Replacing side chains on a minibinder against a head-tail joining protein

A cysteine in a loop marks one edge of the binding site on this target, a head-tail joining protein from an unclassified Roseibium. Nearby lie an alanine-rich helix, strand residues and an acidic loop. The binder was an 88-residue minibinder that approached the site with two helices. All structures and binding effects described here were predicted by a model, and none is an experimental finding.

Target sequence: MRSDIAQKAIDAAFSKLGVDGFYQPETGDPVPCKVLFSSDDDEPLDFGGKSRPVGRESVLKLRAAEVTPSKERVITIAETGAIYTIKSLPILSGCARLVWKFKAVAS

Starting binder: SRRFRNFIRILIIIFKRRRLRRKIREIIEKMYELFKDLERLFEEYASSGGEDEEDEEEIAELYEEVLEIFRNRFKRVRRMVRRILRAA

Backbone model:
């Protein structure tokens, strides 16, 4: 398969369904990226109560062309300021290896 | 008192329901736009010709990656719809 077509398909999915974020590498400036959530972690648990439950895992996806994520690094969501810590070893998915998939916990 | 707390809970549910309806519409519209973009892209790829058996396997894996993204987004929409139906 032509890799430009695979990248275009993944870029369309992230552009339409992703949210803006920043990945903080071990060294250097934060890297802008699109973030895909596999679950809806934005809802509060109860009326007027605290934010999301402590320790609830989310599955996140990032494009390999934008970042190379590592365990224990953080991703900040631009619109909300929410901070996610990567808790599992990121795995590249698909034959073209264009998408990182991992578990993360909001703080 | 208990009656006042229940009234406040009902108001919060109503506000969440309206916000959820708007979010659901936005997500559905973006999924539809993505579907149209992907149809166009894959039609262009198919019309370019020249595929071999390795390309067919790679295409199938790409479809599964994109389908996973759709399925996860659909699960989110389904949860939001269930919240609206419970609040009705």
């Amino acid at each position: 398969m032509r890799s430009d077509i695979a990248q275009k398909a993944i870029d369309a999915a992230f552009s339409k369904l992703g949210v803006d974020g920043f990945y903080q590498p071990e060294t250097g400036d934060p890297v802008p990226c699109k973030v895909l959530f596999s679950s809806d972690d934005d809802e509060p648990l109860d009326f007027g109560g605290k934010s999301r439950p402590v320790g609830r895992e989310s599955v996140l996806k990032l494009r390999a062309a934008e970042v190379t994520p590592s365990k224990e690094r953080v991703i900040t969501i631009a619109e909300t300021g929410a901070i996610y810590t990567i808790k599992s070893l990121p795995i590249l998915s698909g034959c073209a290896r264009l998408v990182w998939k991992f578990k993360a916990v909001a703080s | 008192s208990r009656r006042f707390r229940n009234f406040i809970r009902i108001l919060i549910i109503i506000f969440k329901r309206r916000r959820l309806r708007r979010k659901i519409r936005e997500i559905i519209e973006k999924m539809y736009e993505l579907f149209k973009d992907l149809e166009r892209l894959f039609e262009e790829y198919a019309s370019s010709g020249g595929e071999d058996e390795e390309d067919e396997e790679e295409i199938a894996e790409l479809y599964e990656e994109v389908l996973e993204i759709f399925r996860n987004r659909f699960k989110r929409v389904r949860r939001m719809v269930r919240r609206i139906l419970r609040a009705a």

Every design was built from, and compared with, the working design, meaning the best found up to that point. Replacements always refer to the binder.

The first design combined D55E and R73Y in helix 2. D55 had hydrogen-bonded to the backbone of target M1, and R73 had rested against target L17. The pair was predicted to be neutral and was not kept. E55 formed a salt bridge with target R2 and Y73 stayed on L17, but several contacts with M1 disappeared, so gains and losses may have cancelled.

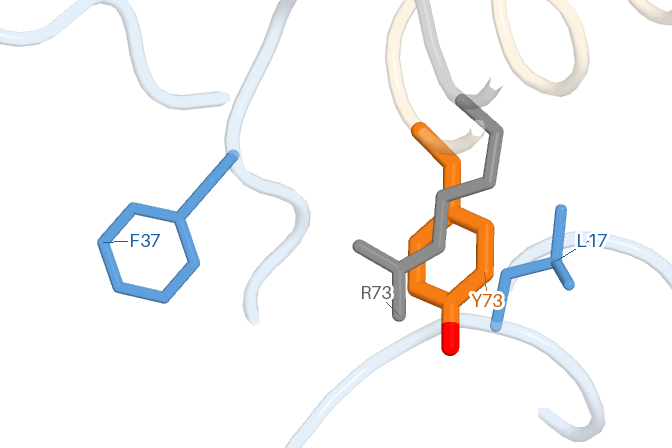
R73Y near target L17 and F37, with the old side chain gray, the new one orange and target residues blue. Dashes in these pictures mark polar contacts in a single prediction; some don't hold up in repeat predictions, and the text doesn't count them.

Next came I27Y in helix 1, E51L in the connecting loop and I69D in helix 2. Of the old residues, only I69 had steady contacts, with target A13 and L36. The design scored below the working design. No reliable pose emerged, leaving the cause unresolved.

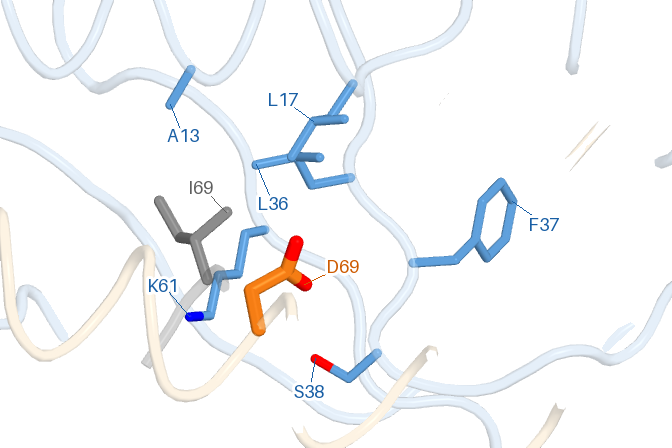
I69D, laid onto the earlier pose, among target A13, L17, L36, S38 and K61.

E61W, L62Q and I69F all altered helix 2, where E61 had touched target C95, L62 had covered target M1, A6, A9 and I10, and I69 had met A13 and L36. Together they were computed to be unfavorable. The binder shifted, placing W61 on target G94, Q62 on A9 and I10, and F69 on L17 and L36. The accompanying loss of hydrogen bonds to M1 may have contributed.

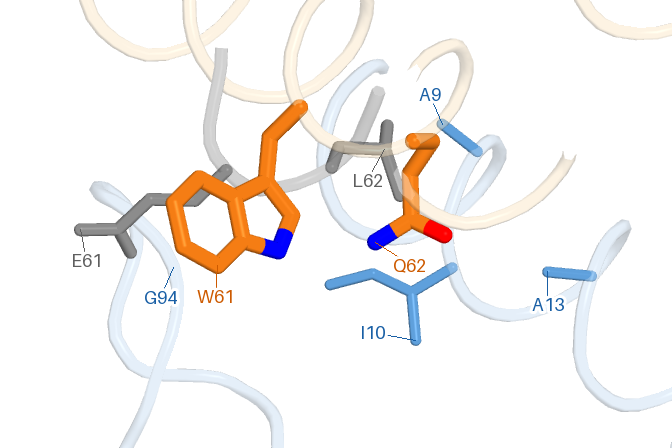
L62Q and E61W near target A9, I10, A13 and G94, with the old binder laid onto the new pose.

In helix 1, L20Y, K30L and F42W replaced residues with little hold on the target; only K30 had grazed it, at K16 and L17. The model predicted a deleterious effect. It could not place the binder with confidence, so no contacts explained the result.

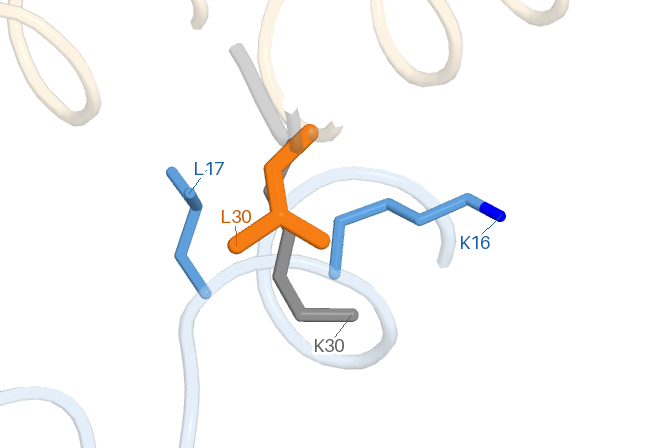
K30L beside target K16 and L17.

K30F, Y45M, E68D and R76Y spanned both helices. Besides the light contacts of K30, Y45 had lain against target M1 and I5, E68 had formed salt bridges with target K61 and K101, and R76 had touched target D40. This design scored far below the working design. Without a dependable pose, the four replacements could not be told apart.

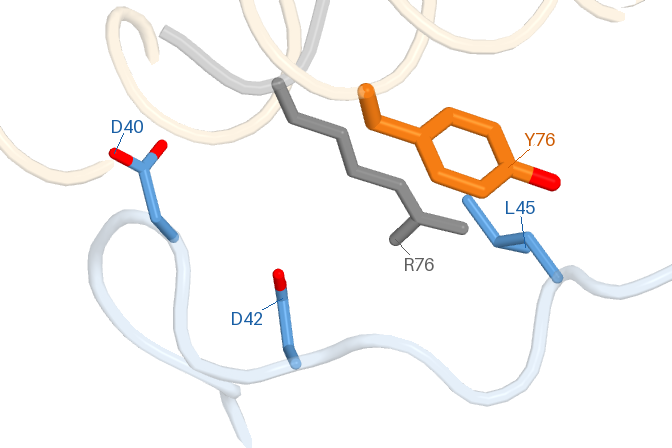
R76Y near target D40, D42 and L45.

Another design joined K30N, M31G, E61D and R73Y. K30 and M31 had brushed the target helix around L17, E61 had met target C95, and R73 had leaned on L17. The predicted effect was neutral. Y73 retained L17, N30 and D61 made only faint contacts, and G31 made none that lasted. These positions seemed tolerant in the starting binder.

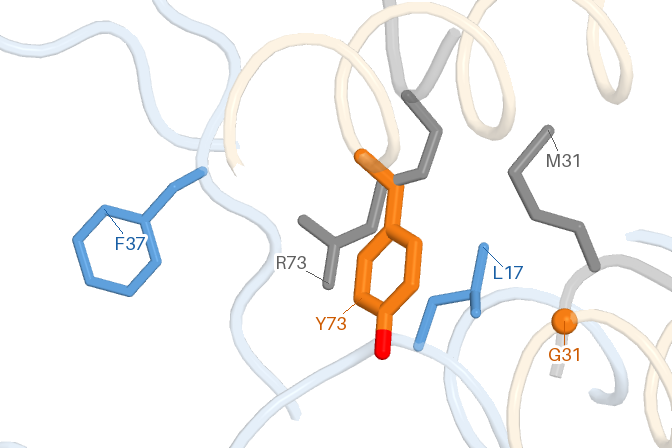
R73Y and M31G near target L17 and F37.

E33A, D37P and R73L replaced a salt-bridge partner of target K16, a residue that grazed K16, and the arginine on target L17. They were predicted to destabilize the complex greatly, and no trustworthy pose was found. Proline lacks the backbone hydrogen a helix needs, so P37 may have distorted helix 1, although removing the salt bridge could also have mattered.

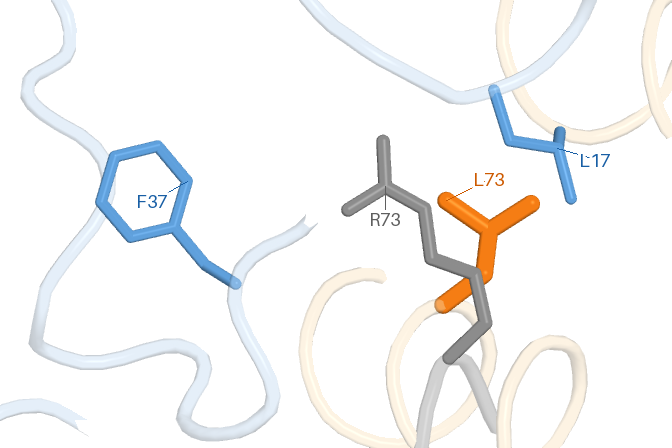
R73L beside target L17 and F37.

L38R and L62F changed two leucines, one in each helix, that had shared target A9; L62 had also reached M1, A6 and I10. The design scored about level with the working design and was set aside. R38 had no steady partner, while F62 settled on target I10 and A13 in a shifted pose. A new hydrogen bond from binder E58 to the target C95 backbone perhaps offset the lost packing.

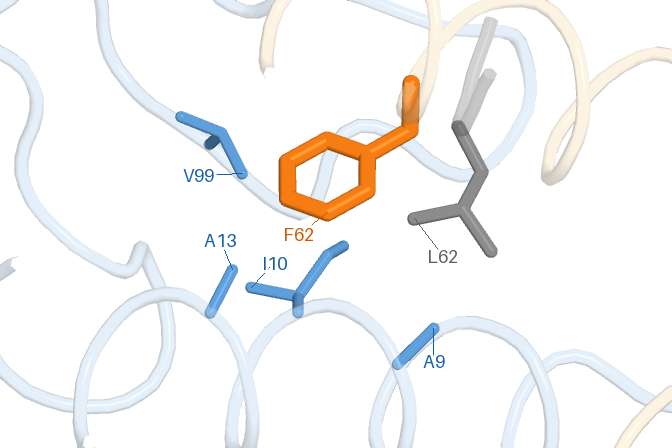
L62F near target A9, I10, A13 and V99, with the old binder laid onto the new pose.

L62G and E65K altered the same leucine and a glutamate one turn along, which had lightly touched target I10, S93 and G94. The combination was computed to be unfavorable. K65 hydrogen-bonded to S93, but G62 scarcely reached A6 and I10. Glycine offers no side chain for packing and loosens helices, which may have outweighed the new bond.

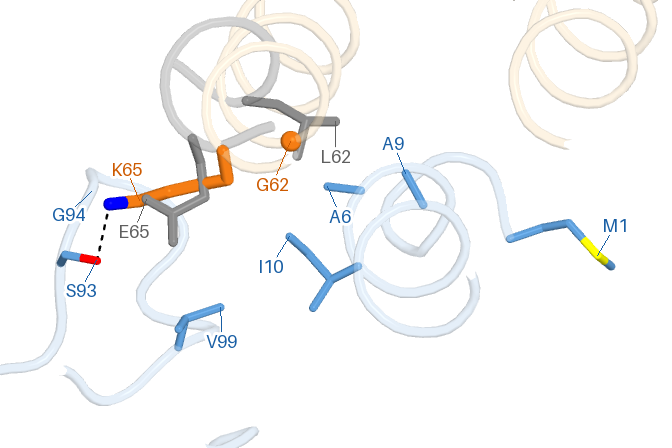
E65K and L62G near target A6, A9, I10, S93 and G94.

E65K was then combined with N72V and R83N, further along helix 2. N72 had contacted target S38, and R83 had formed a salt bridge with target E43. The prediction was strongly deleterious, with no settled pose. Giving up polar partners for the acidic loop was a plausible but unisolated cause.

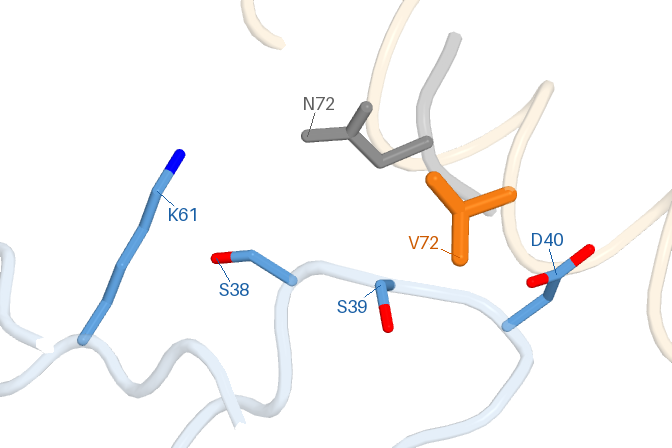
N72V near target S38, S39, D40 and K61.

L41I, D55E, L62T and R76W followed. L41, in helix 1, had contacted target I5, K8 and A9; D55 and L62 had both touched target M1, with L62 extending to A6, A9 and I10; R76 had met target D40. The set was predicted to be beneficial and became the working design. I41 touched K8, E55 moved to target R2, T62 kept A6 and I10, and W76 skimmed the acidic loop. Binder I59 gained target I5, and binder E65 paired with target K61. The compact threonine may have let the helices seat differently, but no single replacement could take the credit.

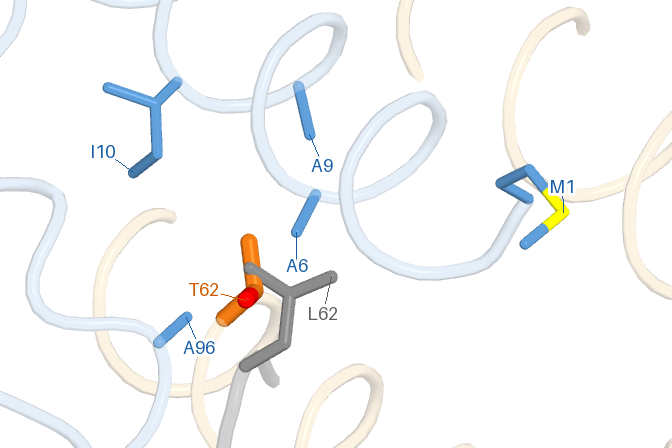
L62T among target M1, A6, A9, I10 and A96.

On this new background, E54Q and I69D were made in helix 2. E54 had formed a salt bridge with target R2, and I69 had sat against target A13 and L36. The design scored far above the working design and succeeded it. Q54 had no lasting contact, whereas D69 kept L36, hydrogen-bonded to target S38 and formed a salt bridge with target K61. A short carboxylate appeared to suit these polar neighbors. I69D had earlier been part of a lower-scoring design, so any benefit probably depended on the other residues present.

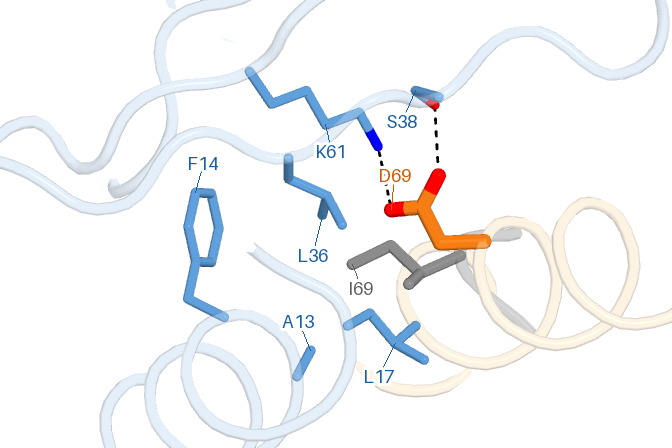
I69D among target A13, F14, L17, L36, S38 and K61.

S48A and E65D each trimmed a side chain. S48, in helix 1, had touched target R2, and E65 had by now hydrogen-bonded to the backbone of target G94. The changes were computed to be neutral and were dropped. A48 lost R2, and D65 only grazed target K61 and S93, suggesting that neither original contact was essential.

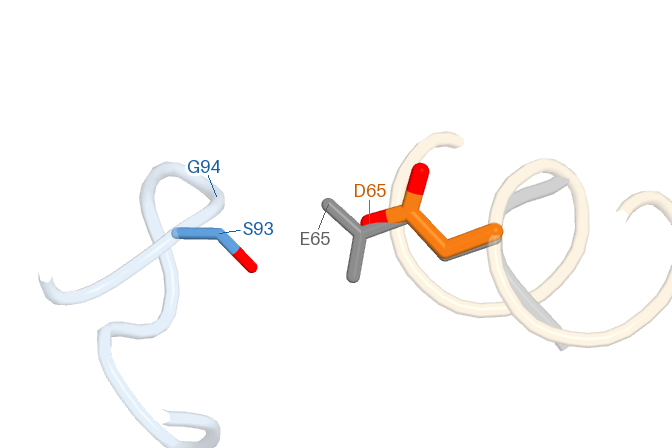
E65D beside target S93 and G94.

R73Y returned alongside R86A, near the end of helix 2. R73 now both touched target L17 and hydrogen-bonded to its backbone, while R86 had no steady partner. The pair was predicted to destabilize the complex. Y73 preserved both interactions and added target L36, though binder E55 lost its salt bridge to target R2. The contacts gave no clear explanation, especially as R73Y had appeared in neutral designs before.

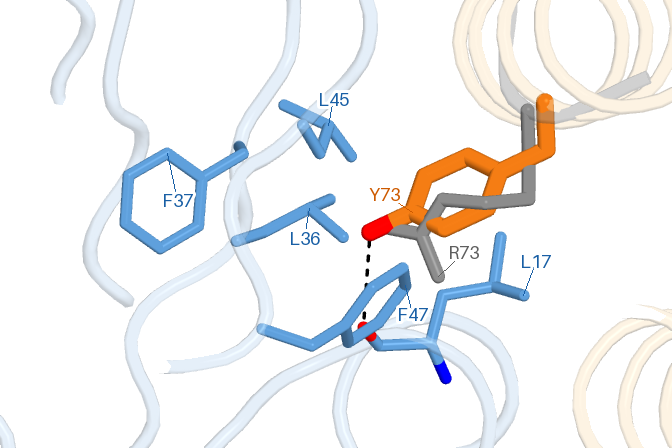
R73Y near target L17, L36, F37, L45 and F47.

With S48A, Y63E and W76R, the residues replaced had touched target R2, A9 and, faintly, D42, respectively. The result scored below the working design. R76 gained a salt bridge with target E43, A48 barely reached R2, and E63 left A9. Since S48A had been tolerated, the likelier causes were a charge replacing the ring beside the nonpolar A9, or the loss of the tryptophan.

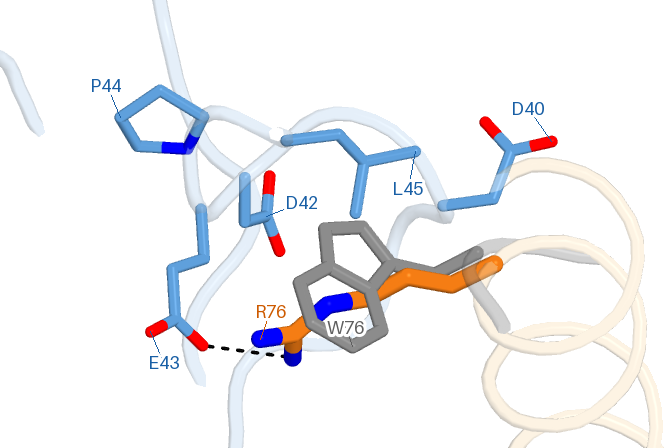
W76R near target D40, D42, E43, P44 and L45.

E65N, F70L and M80L all lay in helix 2. E65 had bonded to the target G94 backbone, F70 had brushed target L17, and M80 had lacked a steady contact. They were predicted to stabilize the complex and were carried forward. N65 and L70 touched the target only lightly, but L80 nestled against target P44 and F47. Binder W76 also gained target F37 and a hydrogen bond to the S39 backbone. Fuller nonpolar packing at this end may have accounted for the gain.

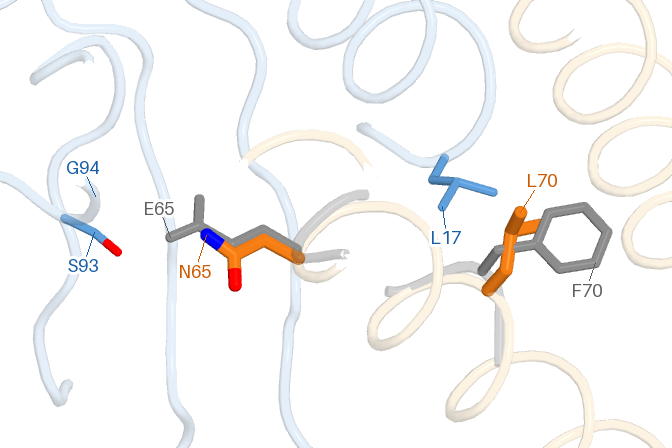
E65N and F70L near target L17, S93 and G94.

E44R and R73Q affected one helix each. E44 had touched target I5 and formed a salt bridge with target K8; R73 had hydrogen-bonded to the backbones of target L17 and F37. The design was computed to be unfavorable. R44 had no steady contact, plausibly because K8 repelled it, and Q73 stayed on L17 without either hydrogen bond.

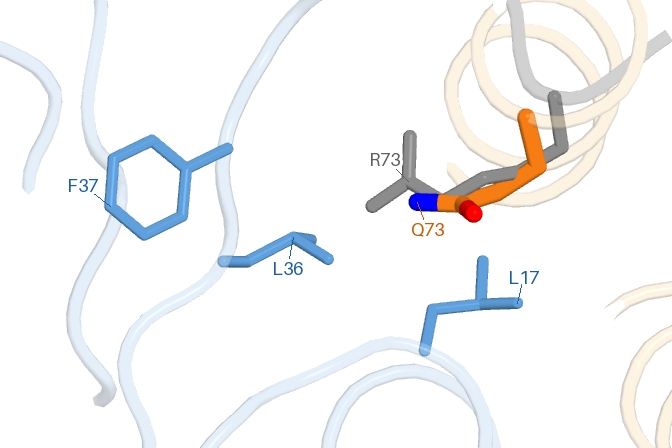
R73Q beside target L17, L36 and F37.

K23L and E55F replaced a helix 1 lysine resting on target P44 and a helix 2 glutamate skimming target M1, R2 and S3. The model predicted a severely deleterious effect and offered no firm pose. Both replacements swapped charged side chains for greasy ones, but their separate effects remained unknown.

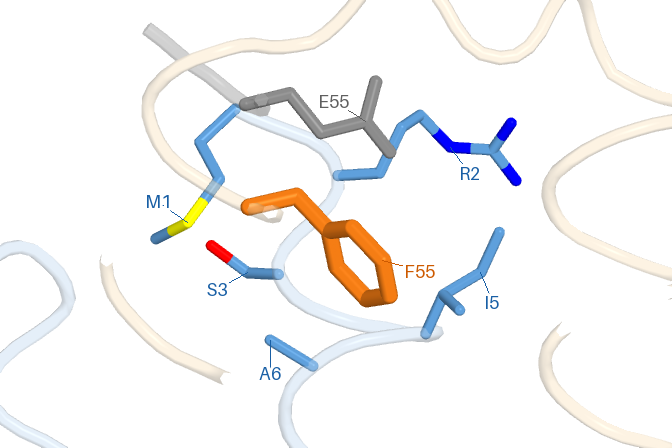
E55F near target M1, R2, S3, I5 and A6.

The best design overall was the one that added E65N, F70L and M80L to the retained L41I, E54Q, D55E, L62T, I69D and R76W. It scored far above the starting binder, and its interface was predicted with confidence.

Final binder: SRRFRNFIRILIIIFKRRRLRRKIREIIEKMYELFKDLERIFEEYASSGGEDEQEEEEIAETYENVLEDLRNRFKWVRRLVRRILRAA

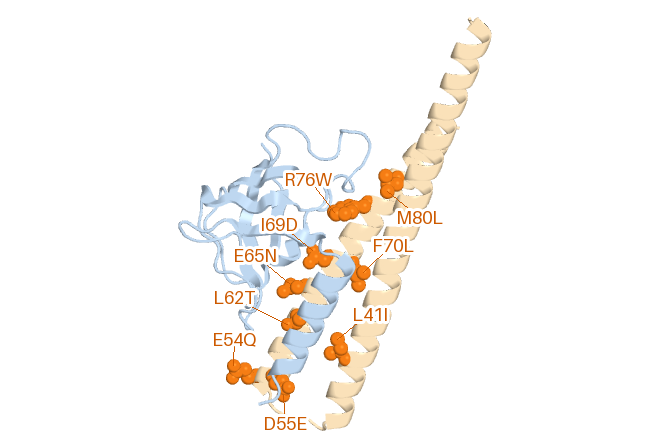
The whole final complex, with the target pale blue, the binder pale orange and side chains that differ from the start as orange spheres.

Although no replacement was tested alone, the predictions favored a consistent pattern. The target helix, from I5 to L17, was covered by largely nonpolar side chains at binder positions 34, 38, 41, 45, 59, 63 and 66, with a compact threonine at 62. Its lysines took acidic partners, binder E44 for K8 and binder E33 and D37 for K16. Binder E58 and E61 lined the cysteine loop.

Further along, the predictions favored aspartate at binder position 69 for target S38 and K61, and arginine at 73 for the L17 and F37 backbones. Binder N72, K75, R79 and R83 supplied polar or positive groups to the acidic loop, while W76 and L80 covered target F37, P44 and F47. Changes to avoid, judging from the lower-scoring combinations, included proline at 37, glycine at 62, positive charge at 44 or 65, an acid at 63, and greasy replacements at 23 and 55.